# Fitting a minibinder to glycine cleavage system H protein

A surface that mixes carboxylates, exposed nonpolar side chains and open loop backbone poses a chemical problem: a partner must cover the greasy parts while compensating the polar groups for the water they lose. Here that surface belongs to the glycine cleavage system H protein of Aspergillus, and the partner is a helical, 70-residue minibinder.

Target sequence: MSAVARSVRPFASRVLSQKLPLAGVRRVSPAAGFPRGSVRSFSQSPFMEVKKYTESHEWIELADDGKTGEFAPTHPKIGITEYAAKSLGDVVFVELPEVDLEVNAGEPVGAVESVKSASDVLSPVAGKVIQGNAILEDKAKFINESPEGDAWIAEIEVSDASELDGLLDAAAYKETIDEE

Starting binder: DSEARDALMRRRFQRMSLPVAEHVKANLEEILRRYEREGDEEDREFIEALHRWMRMAQRRIEEARRQQQQ

Co-folded model of the target and the binder:
Amino acid sequence: MSAVARSVRPFASRVLSQKLPLAGVRRVSPAAGFPRGSVRSFSQSPFMEVKKYTESHEWIELADDGKTGEFAPTHPKIGITEYAAKSLGDVVFVELPEVDLEVNAGEPVGAVESVKSASDVLSPVAGKVIQGNAILEDKAKFINESPEGDAWIAEIEVSDASELDGLLDAAAYKETIDEE
Amino acid sequence: DSEARDALMRRRFQRMSLPVAEHVKANLEEILRRYEREGDEEDREFIEALHRWMRMAQRRIEEARRQQQQ
């Protein structure tokens, strides 16, 4: 089972595997396709959710367990939720934070302006901004199209990862917006 | 409120680089075309704001081009 199937397949493919089936395929012993050696190394981190939410409709997405941020390839990213983006409507401008801005939890790291309204983006945790997502300077509509994916707003170096424990997981966040 | 939002947008346009202002203007044009094609009377206020913001973007673009030419 390869997570990078695209890269290994190239053709691999399939080795032309089209021999006929293997009517008595015994050679693919039961374990051949699934060696047990790869037990849970890829899947079941005991760390719960890598994404947390605020009541003011921001999300923060972490590295695998939040503890590896020192050497992780990326620092946690912050954006607004799909619910907030839908409530804003057509976004016309995103104000990005400056590099090295230091914030406490609840302080603004940016703003999103739409045709109908505007909203500050508040940091879920204390930290220092590594960068804003520069693509939003000219493609602010990504906030409407992919607010929780491509349209992250700020990447932040978190000061105290324990602050994440006070944030909402996805189920709790959904409860807050379902009670509108 | 309309005046406050316009003042804020004007200040934001004044800080934009030429490429950013061009892209923001293009996005405003796309939104405005959709509102003019699909909007109703309740959207008239938003259409008027979009026109004002388009003019702000155009003025910024012209100013930035002059600054490049010295």

All structures are computed, and every effect comes from comparing predicted interfaces, not from measurement. Each design adds mutations to the working design, the best binder so far, and is judged against it.

## Design 1: p.Arg5Thr and p.Arg34Lys

These mutations likely make a much looser binder. In helix 1, the binder's Arg5 forms a salt bridge with target Glu113 and hydrogen bonds to the backbone of Ser114, Val115 and Ser117. The shorter threonine holds no lasting contact. Lys34, in helix 2, preserves the bridge to target Asp90, so position 5 is the likelier culprit, though neither mutation is tested alone.

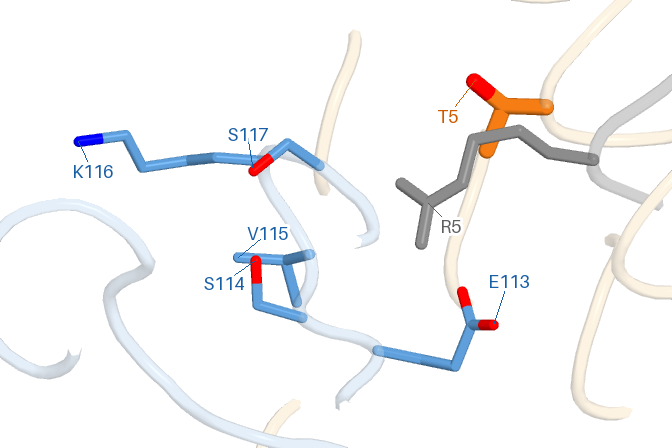
Binder mutation p.Arg5Thr beside target Glu113 and Ser114 to Ser117, with the old side chain gray, the new one orange and target residues blue. Throughout, dashed lines are the polar contacts of just the one model drawn; some don't hold up in repeat predictions, and the text doesn't count them.

## Design 2: p.Trp53Tyr

Against the target, p.Trp53Tyr is predicted to be a large regression. Trp53, in binder helix 3, rests on target Val115; with tyrosine, the binder cannot be placed reliably. The broader indole may provide nonpolar coverage that a phenol cannot.

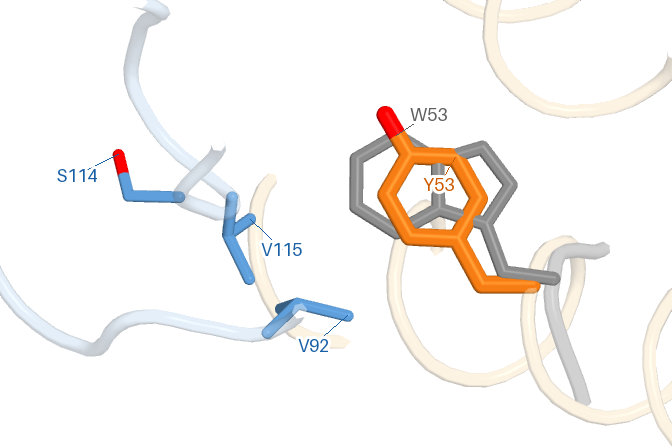
Binder mutation p.Trp53Tyr with target Val92, Ser114 and Val115.

## Design 3: p.Tyr35Asn

This mutation weakens predicted affinity. Tyr35, in binder helix 2, only grazes target Asp90, Val115 and Lys116, and asparagine just brushes Asp90. Such faint contacts explain little, although the ring may shelter the interface's edge.

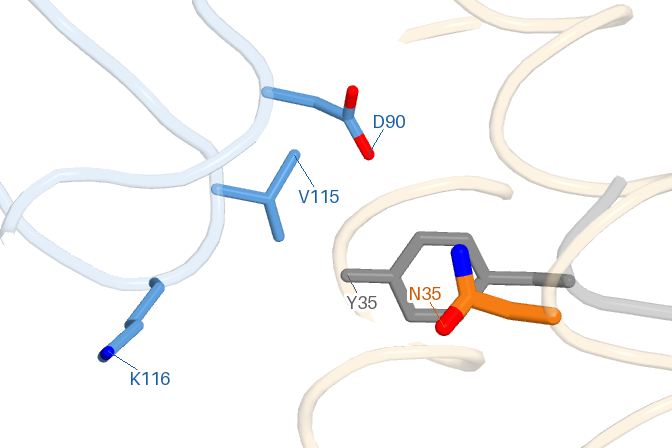
Binder mutation p.Tyr35Asn with target Asp90, Val115 and Lys116.

## Design 4: p.Pro19Ser and p.Phe46Tyr

Modelled binding under this pair is improved, and it becomes the working design. Neither proline nor serine at binder position 19 steadily touches the target, while Tyr46, in helix 3, lies against target Val115 and Lys116 just as phenylalanine does. The contacts leave the gain unexplained. Removing proline might ease helix 2, or a hydroxyl might suit a partly exposed ring, but the effects cannot be separated.

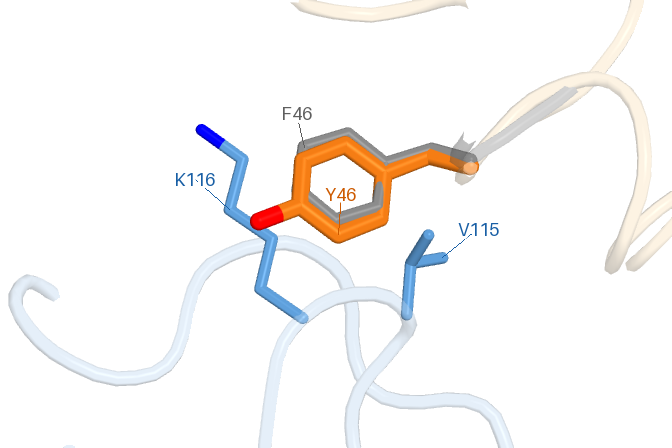
Binder mutation p.Phe46Tyr with target Val115 and Lys116.

## Design 5: p.Glu30Trp and p.Tyr46Asp

In the prediction, these mutations seem to hurt binding badly. Binder position 30, in helix 2, trades a salt bridge with target Lys141 for packing against it. Asp46 still touches target Val115 and gains a bridge to Lys116. That new charge pair may be poor compensation for an aromatic ring, though the bulky Trp30 could also be responsible.

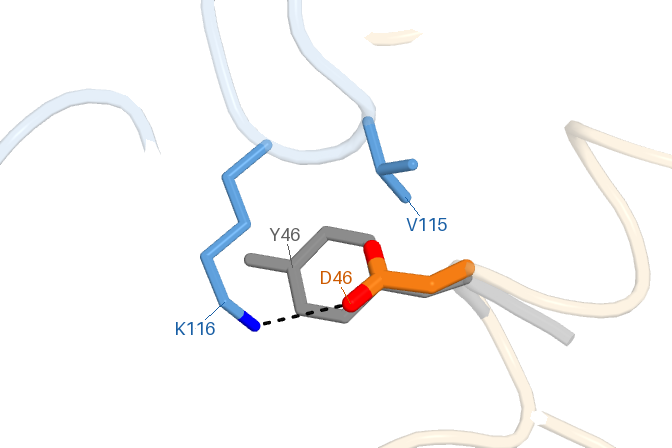
Binder mutation p.Tyr46Asp with target Val115 and Lys116.

## Design 6: p.Leu28Ile and p.Glu30Gln

The computed verdict is a probable wash, so the working design stays. In binder helix 2, Ile28 meets target Val92 as leucine does, while Gln30 gives up the bridge to Lys141. Unless the mutations offset each other, that bridge contributes little, which shifts suspicion in design 5 toward the lost ring or the added tryptophan.

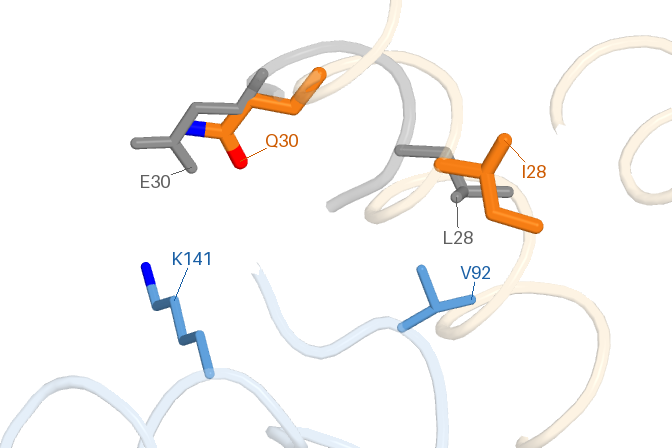
Binder mutations p.Leu28Ile and p.Glu30Gln with target Val92 and Lys141.

## Design 7: p.Ile31Lys

Relative to the working design, p.Ile31Lys likely makes a far looser binder. Ile31, in binder helix 2, sits against target Asp90 and Val115. Lysine might seem a natural partner for the aspartate, yet no trustworthy complex emerges. Burying a charge beside the valine may cost more than any pairing returns.

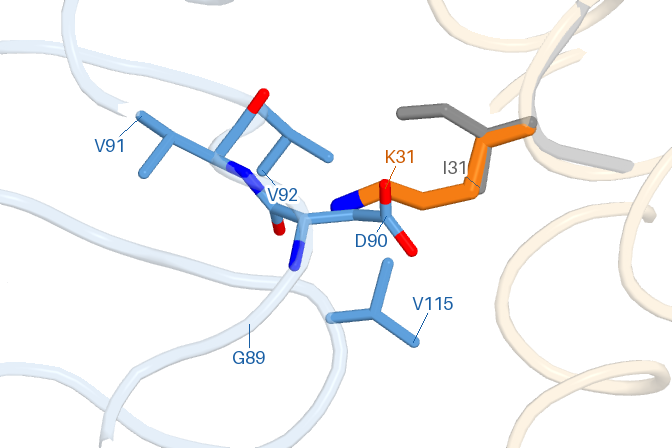
Binder mutation p.Ile31Lys, overlaid on the earlier design's pose, with target Asp90, Val91, Val92 and Val115.

## Design 8: p.Arg5Ala and p.Arg12Ser

This pair is a steep predicted regression. Ala5 loses the binder's hold on target Glu113 and the adjoining backbone. Arg12, also in helix 1, lies on target Phe93 and bridges to Glu95 and Glu113; serine manages only a hydrogen bond to Glu113. The binder shifts position, plausibly because these acidic residues lose their positive partners.

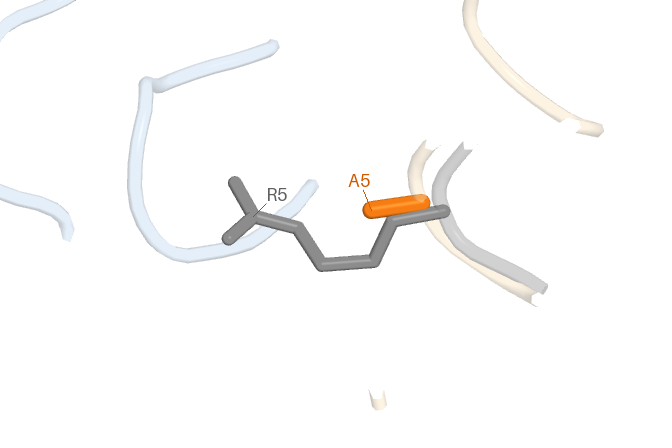
Binder mutation p.Arg5Ala, with the old binder overlaid on the new pose and no target residue near enough to draw.

## Design 9: p.Arg12Lys and p.Leu28Arg

Together, these mutations sharply weaken predicted affinity and leave the binding mode uncertain. Binder Lys12 retains a positive charge for target Glu95 and Glu113, whereas Arg28 puts a charge where leucine meets target Val92. The latter looks more disruptive, but this design alone cannot establish that.

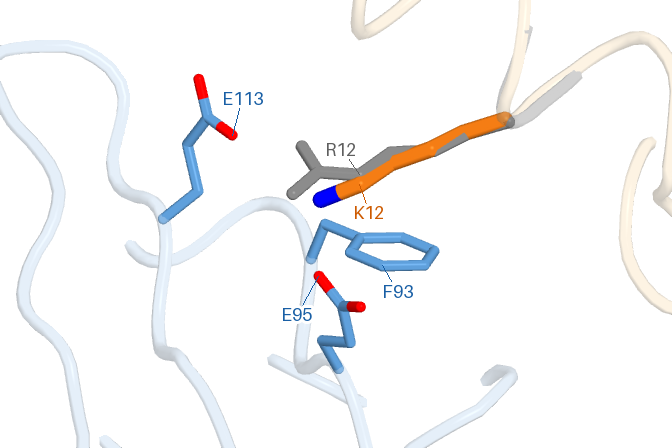
Binder mutation p.Arg12Lys, overlaid on the earlier design's pose, with target Phe93, Glu95 and Glu113.

## Design 10: p.Arg5His

Modelled binding under p.Arg5His is severely impaired. The binder's histidine still hydrogen bonds to the backbone of target Ser114 and Val115, but the Glu113 salt bridge disappears, and some contacts elsewhere rearrange. This single mutation suggests that backbone bonds are insufficient without arginine's reach and charge.

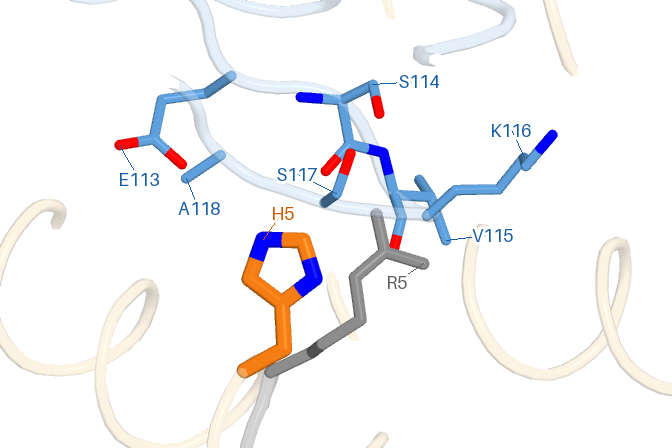
Binder mutation p.Arg5His, with the old binder overlaid on the new pose, beside target Glu113 to Ala118.

## Design 11: p.Arg5Leu and p.Leu50Lys

By computation, this pair seems to hurt binding greatly, and the binder finds no dependable placement. Its Leu5 cannot supply arginine's charge or side-chain hydrogen bonds, while Lys50, in helix 3, replaces a nonpolar contact with target Val115. Either mismatch could suffice.

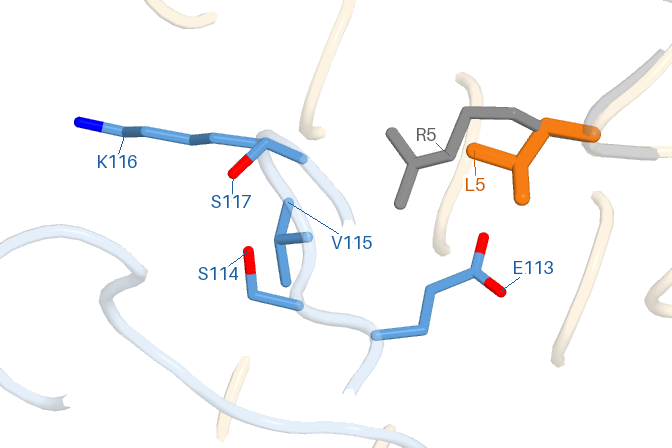
Binder mutation p.Arg5Leu, overlaid on the earlier design's pose, with target Glu113 to Ser117.

## Design 12: p.Arg12Ala and p.Ile31Trp

The forecast here is a probable large impairment. Binder Ala12 still touches target Phe93 but cannot pair with Glu95 or Glu113. Trp31 stays on target Asp90 and hydrogen bonds to the Val91 backbone, yet leaves Val115, and the binder's Arg34 loses its bridge to Asp90. Lost charge and excess bulk may both contribute.

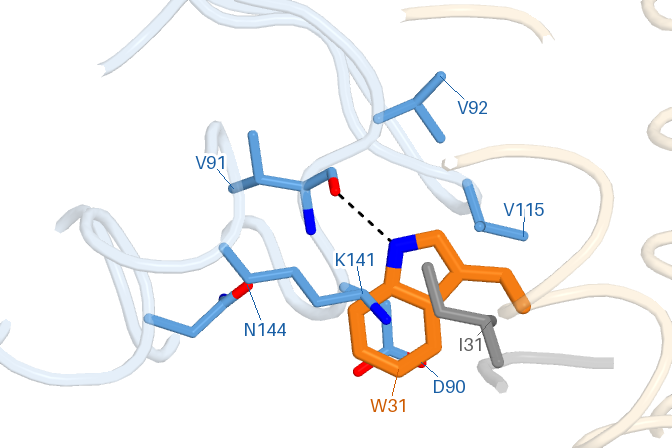
Binder mutation p.Ile31Trp with target Asp90, Val91, Val92, Val115 and Lys141.

## Design 13: p.Arg12Lys

Alone, p.Arg12Lys likely makes the binder neither tighter nor looser, and it is not carried forward. Lysine maintains the bridges to target Glu95 and Glu113; it leaves Phe93, which binder Met9 and Val20 now contact. Positive charge appears sufficient here, implicating p.Leu28Arg in design 9.

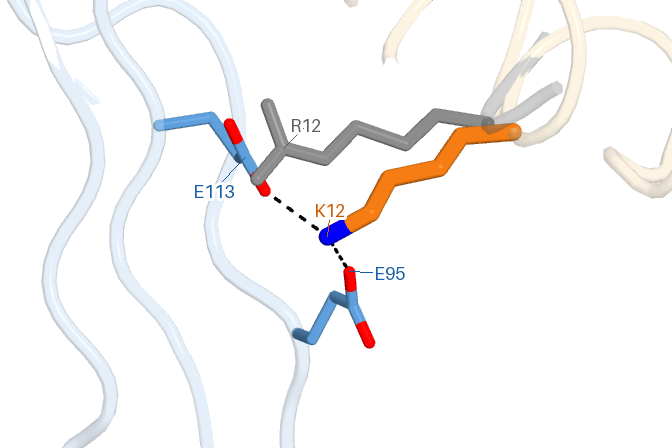
Binder mutation p.Arg12Lys, with the old binder overlaid on the new pose, beside target Glu95 and Glu113.

## Design 14: p.Leu28Met

This mutation is a predicted improvement and joins the working design. Binder Met28 contacts target Val92, as leucine does, so no new partner explains the gain. With isoleucine apparently tolerated and arginine apparently not, the position seems to need a nonpolar chain, and flexible methionine may fit more snugly.

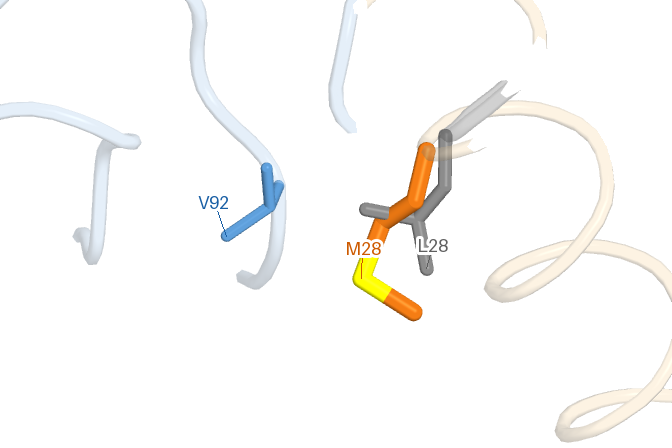
Binder mutation p.Leu28Met with target Val92.

## Design 15: p.Asn27Asp and p.Ile31Gln

These mutations weaken computed affinity. In binder helix 2, Asn27 hydrogen bonds to the backbone of target Val91; aspartate loses that bond and only skims Asp138 and Lys141. Gln31 picks up a bond to Val91 and stays against Asp90, but leaves Val115. Lost nonpolar contact or added negative charge could be to blame.

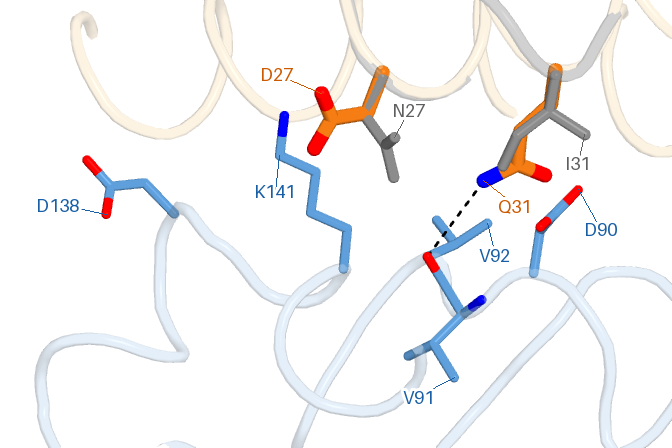
Binder mutations p.Asn27Asp and p.Ile31Gln, with the old binder overlaid on the new pose, beside target Asp90, Val91, Val92, Asp138 and Lys141.

## The resulting binder

Design 14 is the best overall, carrying p.Pro19Ser, p.Leu28Met and p.Phe46Tyr. It is predicted to bind better than the starting binder, with a confidently modelled interface.

Final binder: DSEARDALMRRRFQRMSLSVAEHVKANMEEILRRYEREGDEEDREYIEALHRWMRMAQRRIEEARRQQQQ

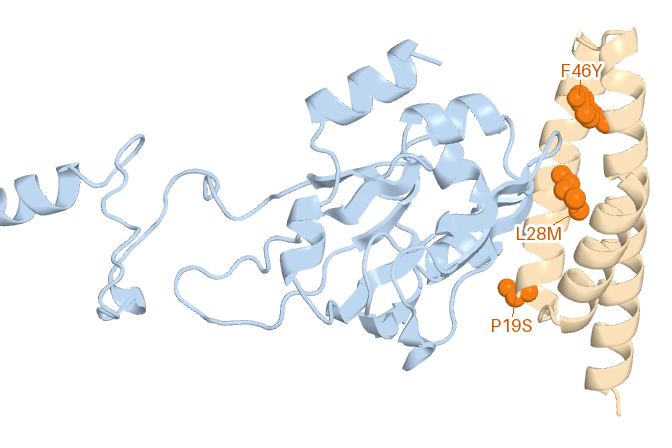
The whole final complex, with the target pale blue, the binder pale orange and side chains that differ from the start as orange spheres.

## What this target wants

The predictions favor positive charge on binder helix 1, facing target Glu95 and Glu113. Position 5 prefers arginine, which also reaches the backbone from Ser114 to Ser117, while position 12 accepts arginine or lysine.

Around target Val92 and Val115, they favor nonpolar coverage: methionine at binder position 28, isoleucine at 31 and tryptophan at 53, with Tyr35 retained nearby. Tyr46, Leu50 and Ser19 belong to the preferred design too, as does Asn27 with its bond to the Val91 backbone, although none is tested alone. A positive residue at 34 pairs with target Asp90, whereas the bridge from Glu30 to target Lys141 appears dispensable.

The predictions argue against removing helix 1's interface charges, shrinking the aromatic side chains, or placing charges against the target's valines, even when an opposite charge lies close by.